Side-chain substitutions in a minibinder against a sigma factor

The target is a sigma-70 family RNA polymerase sigma factor from the Bacillus cereus group.

Target sequence: MAKAIEDVRVMSDEEFMSKYENLVHHFIWKRYKGRLDIVKGNTGLEMEDLVQCGMIGLIKARRDFNPNLGYQFSTYAIPKIHGEVGKLIMNSHKIKVPRTLYILRGK

Starting binder: LSAEELQNMSKDEVESEMRSLADDIIHLYGPTYEDKSEEYWEAVREAAEKLIPAVIDKFDDLIEDSPNALEFALIDFEIDFLDEMEYLAENQ

All structures and binding outcomes here are computed, not measured.

Q: The first step makes D24N+I75L in the binder, whose Asp24 rests against target Tyr71 and Ile75 against target Leu23. Is this variant predicted to bind more strongly than the starting design?

A: No, more weakly, so the start remains the running best. Asn24 still meets Tyr71, and Leu75 reaches target His26 as well as Leu23. These contacts do not explain the decline.

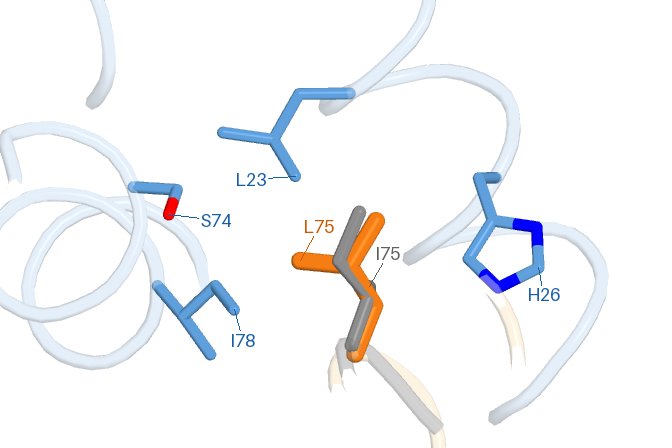
I75L near target Leu23, His26, Ser74 and Ile78, with the old side chain gray, the new one orange and target residues blue. Throughout, dashed lines are the polar contacts of just the one model drawn; the text counts only contacts that most of the models share.

Q: Binder Leu28 nestles against target Tyr71, Thr75 and Tyr76, while Asp83 forms a salt bridge with target Arg31. Would L28K+D83Y tighten or loosen the predicted grip?

A: Loosen it greatly, leaving no reliable pose. Putting a charge among aromatic rings and removing a charge pair could both be costly.

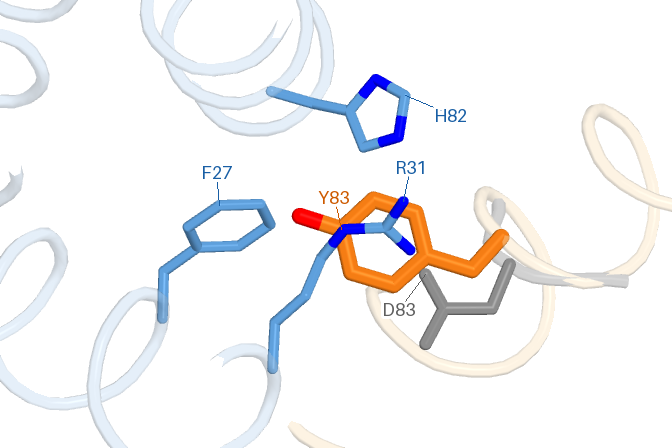
D83Y overlaid on the earlier pose, with target Phe27, Arg31 and His82.

Q: Binder Tyr29 lies against target Pro79 and hydrogen-bonds to target His82; Ile75 touches target Leu23. Is Y29Q+I75L expected to bind less or more avidly than the running best?

A: More avidly, and both substitutions carry forward. Gln29 only grazes Pro79, while Leu75 adds target His26. Leucine's branching may fit better, but it also appeared in the first step's weaker variant, so it cannot take the credit alone.

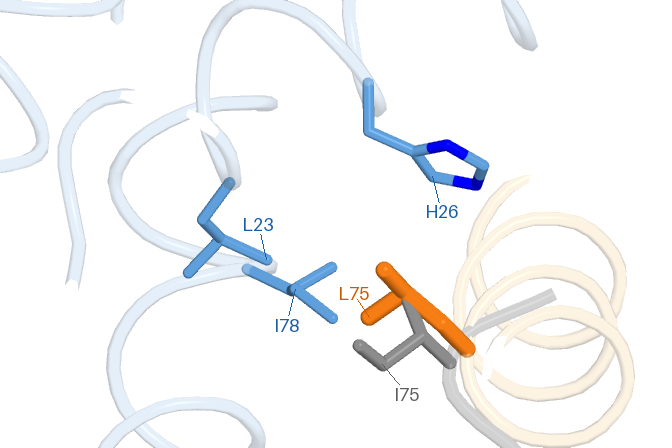
I75L with target Leu23, His26 and Ile78.

Q: Binder Glu5 has no steady partner, and Ser20 brushes target Lys3. True or false: with E5D+S20T, predicted binding falls below the running best?

A: False; it is about equal, and neither substitution is adopted. Asp5 forms a salt bridge with Lys3, while Thr20 has no lasting contact. The new charge pair may be too exposed to add much.

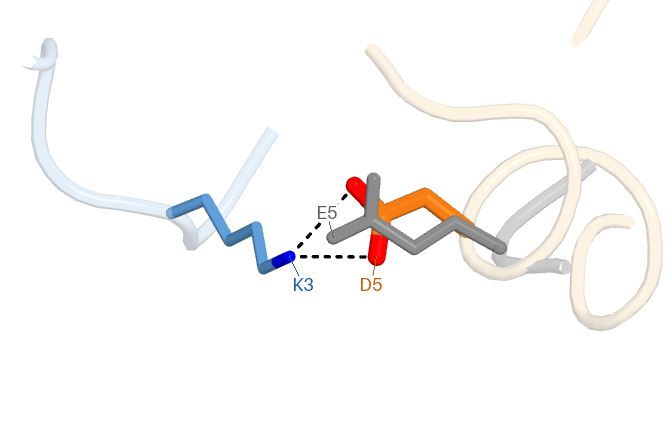
E5D beside target Lys3.

Q: Binder Ile79 sits against target Phe27, Lys30 and Ile78, and binder Asp80 pairs with that lysine. I79S+D80M: keep or toss, on predicted binding?

A: Toss; it worsens sharply, with no dependable pose. Serine probably leaves a hydrophobic patch uncovered, and methionine cannot replace the salt bridge.

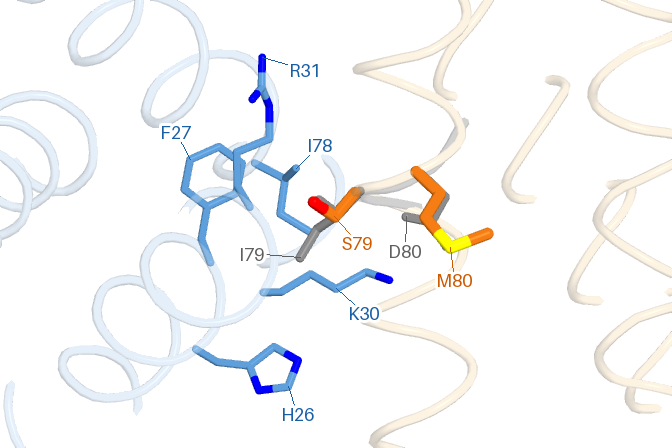
I79S+D80M overlaid on the earlier pose, with target His26, Phe27, Lys30, Arg31 and Ile78.

Q: Binder Asp24 meets target Tyr71, and Gln29 skims target Pro79. Which word fits the modelled binding of D24F+Q29Y: stronger or weaker?

A: Weaker by far, and the binder's placement becomes uncertain. Tyrosine at 29 was compatible with the starting pose, so suspicion falls more on the bulky Phe24, which may crowd Tyr71.

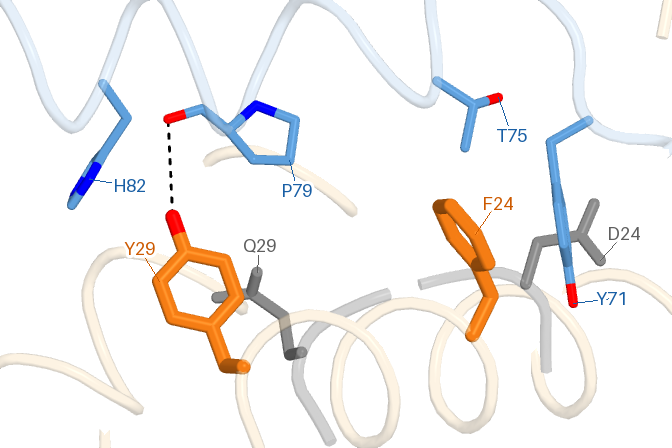
D24F+Q29Y with target Tyr71, Thr75, Pro79 and His82.

Q: Binder Leu28 touches target Tyr71, Thr75 and Tyr76; Leu82 covers target Ile78, Pro79 and His82; Glu86 pairs with target Arg31. Is L28D+L82R+E86K a stronger predicted binder than the running best?

A: No, much weaker, and no credible pose emerges. Two hydrophobic contacts become charged and an attraction to arginine becomes a likely repulsion; any of these could hurt.

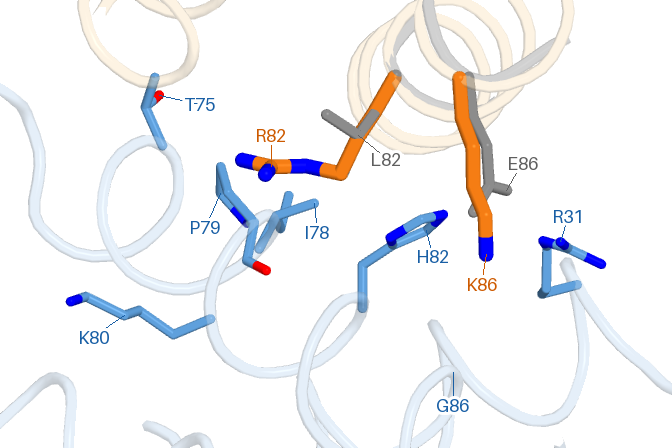
L82R+E86K overlaid on the earlier pose, with target residues including Arg31, Ile78, Pro79 and His82.

Q: Binder Ser20 just reaches target Lys3, and Leu82 lies on target Ile78, Pro79 and His82. Would S20D+L82F tighten or loosen the modelled grip?

A: Loosen it considerably. Phe82 keeps the same neighbors, Asp20 has no steady partner, and binder Gln29 settles onto Pro79. The ring may fit poorly, though the contacts offer no clear explanation.

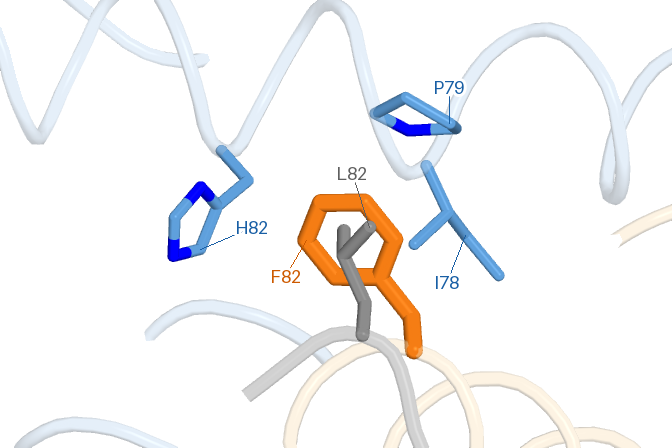
L82F with target Ile78, Pro79 and His82.

Q: Binder Phe72 touches target His26, Leu75 touches target Leu23 and His26, and Glu78 meets target Ile78 and hydrogen-bonds to target Thr75. Should we expect F72N+L75I+E78K to bind less or more avidly?

A: Less avidly, and in a different pose. Asn72 now meets the target's Pro79 backbone and His82, Ile75 its Gly86 and Lys87, and Lys78 its Met90. The shift suggests that the replaced side chains help position the binder's fourth helix.

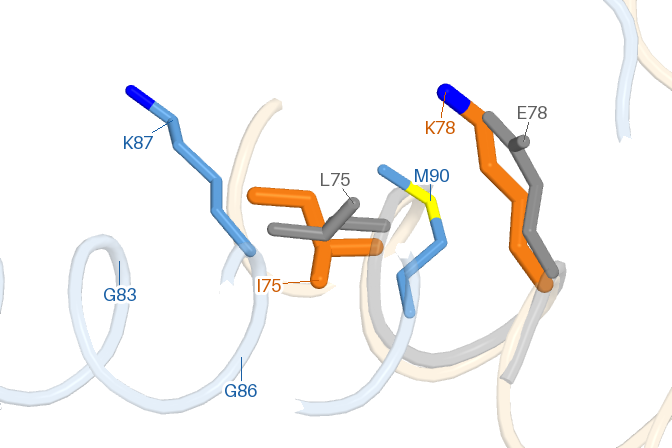
L75I+E78K with the old binder overlaid on the new pose, near target Gly83, Gly86, Lys87 and Met90.

Q: Binder Leu82 contacts target Ile78, Pro79 and His82, and Glu86 bridges to target Arg31. True or false: with L82I+E86R, the binder is no longer predicted to bind as well?

A: True, by a wide margin. Ile82 loses His82, Arg86 hydrogen-bonds to that histidine with no bridge to Arg31, and binder Phe72 leaves target His26. Binder Gln29 gains Pro79, but apparently cannot offset the altered packing and reversed charge.

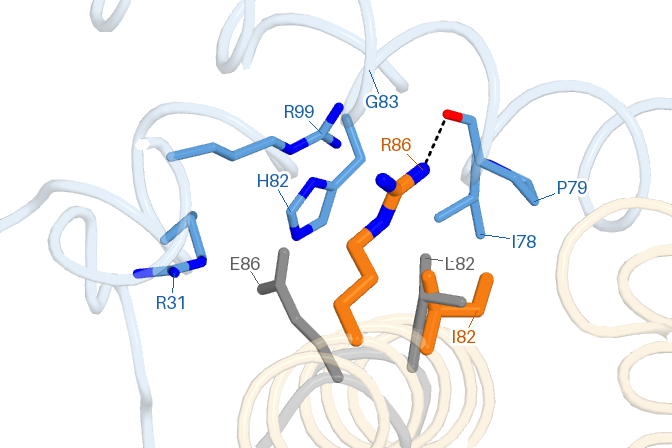
L82I+E86R with target residues including Arg31, Ile78, Pro79 and His82.

Q: Binder Asp24 touches target Tyr71; Leu28 touches target Tyr71, Thr75 and Tyr76; Glu78 lies against target Thr75 and Ile78. D24N+L28I+E78M: keep or toss, going by the prediction?

A: Keep; computed binding improves, making this the running best. Asn24 retains Tyr71, and Ile28 adds target Pro79. Met78 keeps both neighbors without the hydrogen bond to Thr75, while binder Ile79 loses target Ile78. Broader packing at 28 or avoiding a partly buried charge at 78 could explain the gain, but neither is isolated.

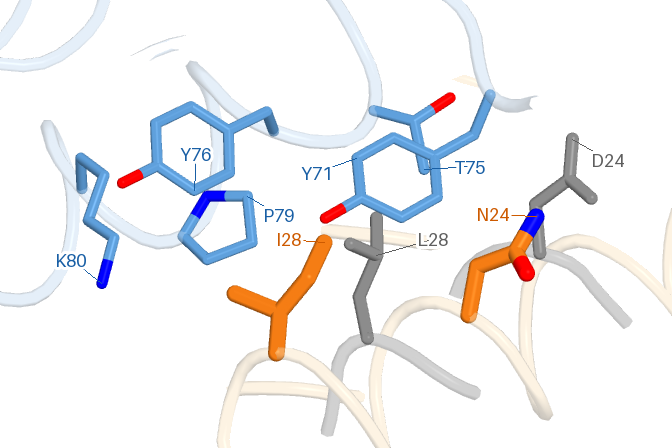
L28I+D24N with target Tyr71, Thr75, Tyr76, Pro79 and Lys80.

Q: Glu34 and Asp35 occupy a binder loop with no steady target contact. Does E34S+D35G make a stronger predicted binder than the running best?

A: No, a roughly equivalent one, which is set aside. Ser34 and Gly35 also stay clear of the target, probably explaining the indifference.

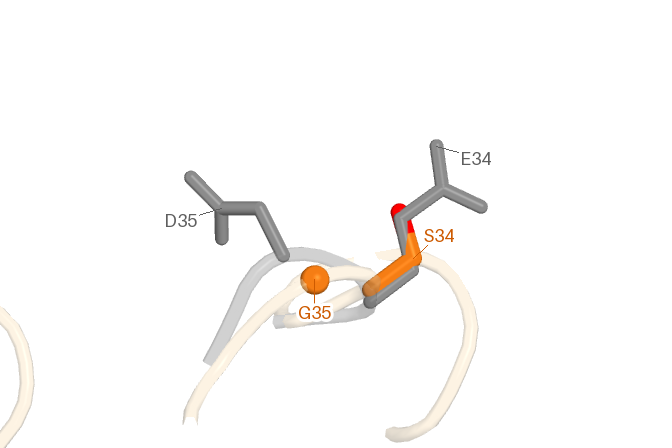
E34S+D35G, with no target residue near enough to draw.

Q: Lys58 in the binder's third helix, and Glu71 and Leu74 in its fourth, have no regular target partners. Would K58R+E71Y+L74R tighten or loosen the computed grip?

A: Loosen it severely, with no trustworthy pose. Direct contacts cannot explain this. Perhaps arginine at 74 disturbs the binder's own packing behind its binding helix.

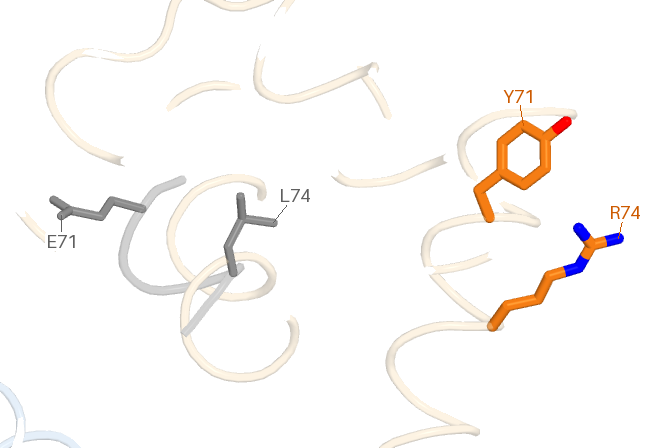
L74R+E71Y overlaid on the earlier pose, with no target residue near enough to draw.

Q: In the running best, Glu5 rests against target Lys3, and Val44 has no target partner. Can you tell me whether E5D+V44S is predicted to bind less or more avidly?

A: About equally, so nothing carries forward. Asp5 makes a salt bridge with Lys3, again without evident benefit, and Ser44 stays off the interface.

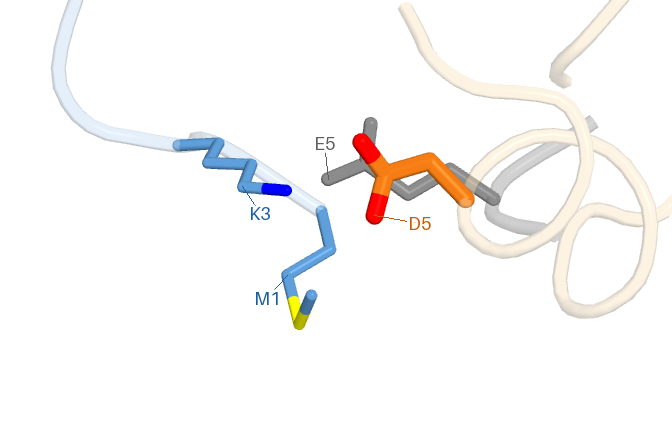
E5D with target Met1 and Lys3.

Q: Binder Glu5 touches target Lys3, while Glu90 makes no steady contact. True or false: E5D+E90A reduces expected binding?

A: False; it is much the same, and the running best stands. Asp5 bridges to Lys3, Ala90 finds no partner, and binder Met78 loses target Thr75. The bridge again seems to matter little.

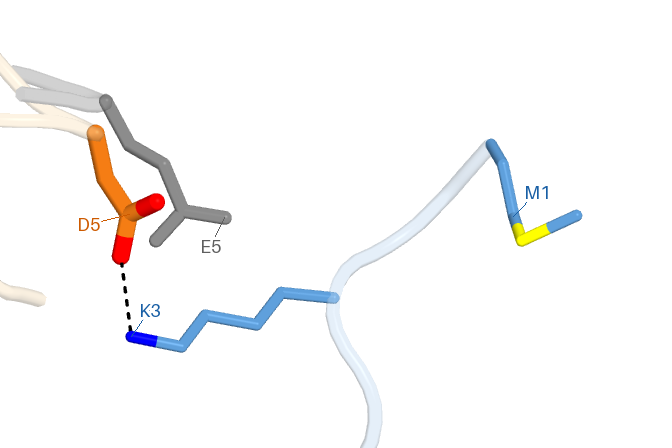
E5D near target Met1 and Lys3.

Q: Binder Leu1 grazes target Gln72, Met78 meets target Thr75 and Ile78, and Leu82 covers target Ile78, Pro79 and His82. L1Y+M78F+L82M: keep or toss, on modelled binding?

A: Toss; it falls steeply, and the pose is unresolved. Reshaping both side chains around target Ile78 may spoil a close fit, although Tyr1 could contribute.

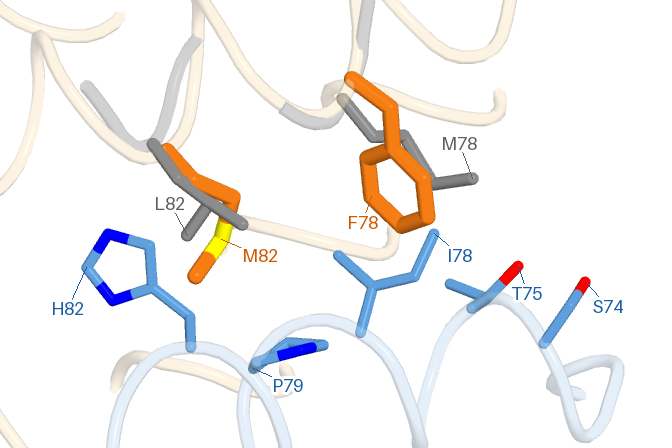
M78F+L82M with target Ser74, Thr75, Ile78, Pro79 and His82.

Q: Binder Leu1 brushes target Gln72. Asp76 hydrogen-bonds to target His26 and touches target Lys30, while Asp83 bridges to target Arg31 and hydrogen-bonds to target His82. Is predicted binding with L1N+D76E+D83E stronger or weaker?

A: Far weaker. Asn1 has no steady partner, and Glu76 loses His26 and scarcely reaches Lys30. Glu83 still touches Arg31 but moves its bridge to target Arg35, while binder Leu75 gains target Ile78. Both acids keep their charge, suggesting that their length matters.

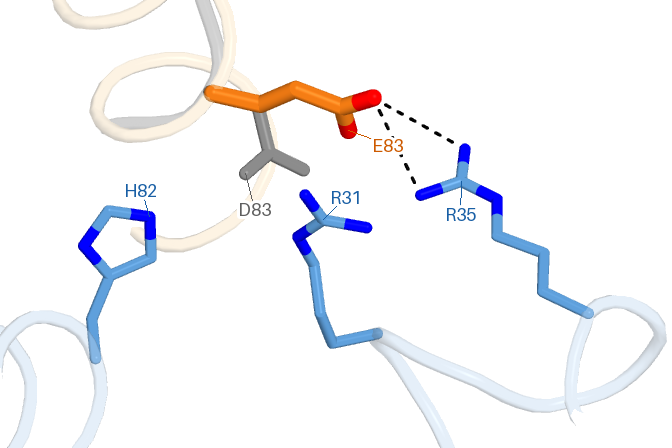
D83E with target Arg31, Arg35 and His82.

Q: Binder Val14 has no target partner, Ile28 spans target Tyr71, Thr75, Tyr76 and Pro79, and Leu75 meets target Leu23 and His26. Is V14I+I28L+L75I a stronger predicted binder than the running best?

A: No, weaker. Ile14 stays off the target, Leu28 holds only the tyrosines, and Ile75 trades His26 for target Ile78. Since leucine and isoleucine are isomers, the position of the branch may matter at both sites.

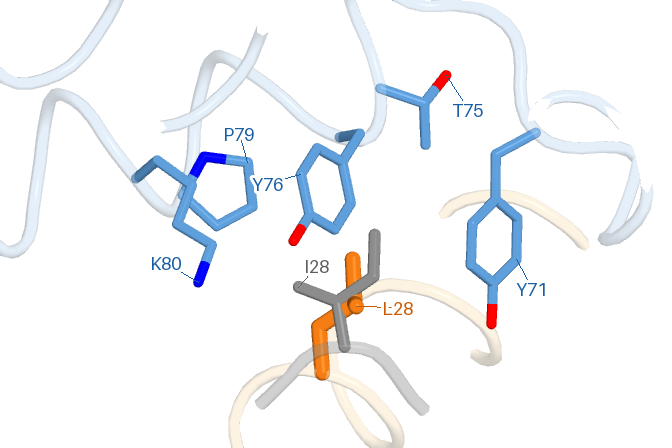
I28L with target Tyr71, Thr75, Tyr76, Pro79 and Lys80.

The best design comes from the eleventh step and carries D24N+L28I+Y29Q+I75L+E78M. It is predicted to bind far better than the start, with a confidently modelled interface.

Final binder: LSAEELQNMSKDEVESEMRSLADNIIHIQGPTYEDKSEEYWEAVREAAEKLIPAVIDKFDDLIEDSPNALEFALLDFMIDFLDEMEYLAENQ

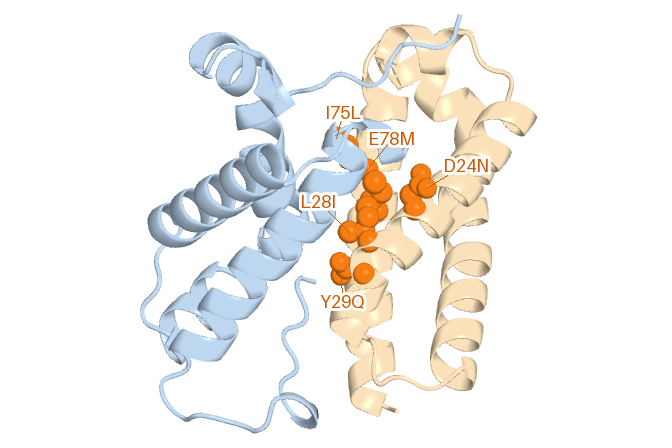
The final complex, with the target pale blue, the binder pale orange and side chains that differ from the start as orange spheres.

The predictions favor aliphatic side chains along the binder's second and fourth helices. On the second, Leu21 meets target Thr75, Ile28 spans target Tyr71, Thr75, Tyr76 and Pro79, and a small polar Asn24 flanks them. On the fourth, Leu75 covers target Leu23 and His26, Met78 target Thr75 and Ile78, Ile79 target Phe27 and Lys30, and Leu82 target Ile78, Pro79 and His82. Binder Phe72 adds a ring against target His26.

Alongside that surface they favor short acids: binder Asp76 for target His26, Asp80 for target Lys30, and Asp83 for target Arg31 and His82.

The predictions disfavor variants with a charge at binder position 28, a ring at 24, 78 or 83, serine at 79, longer acids at 76 and 83, a positive charge at 74, 78 or 86, or any tested replacement of Leu82. Because substitutions always came in groups, each of these single-position preferences remains an inference.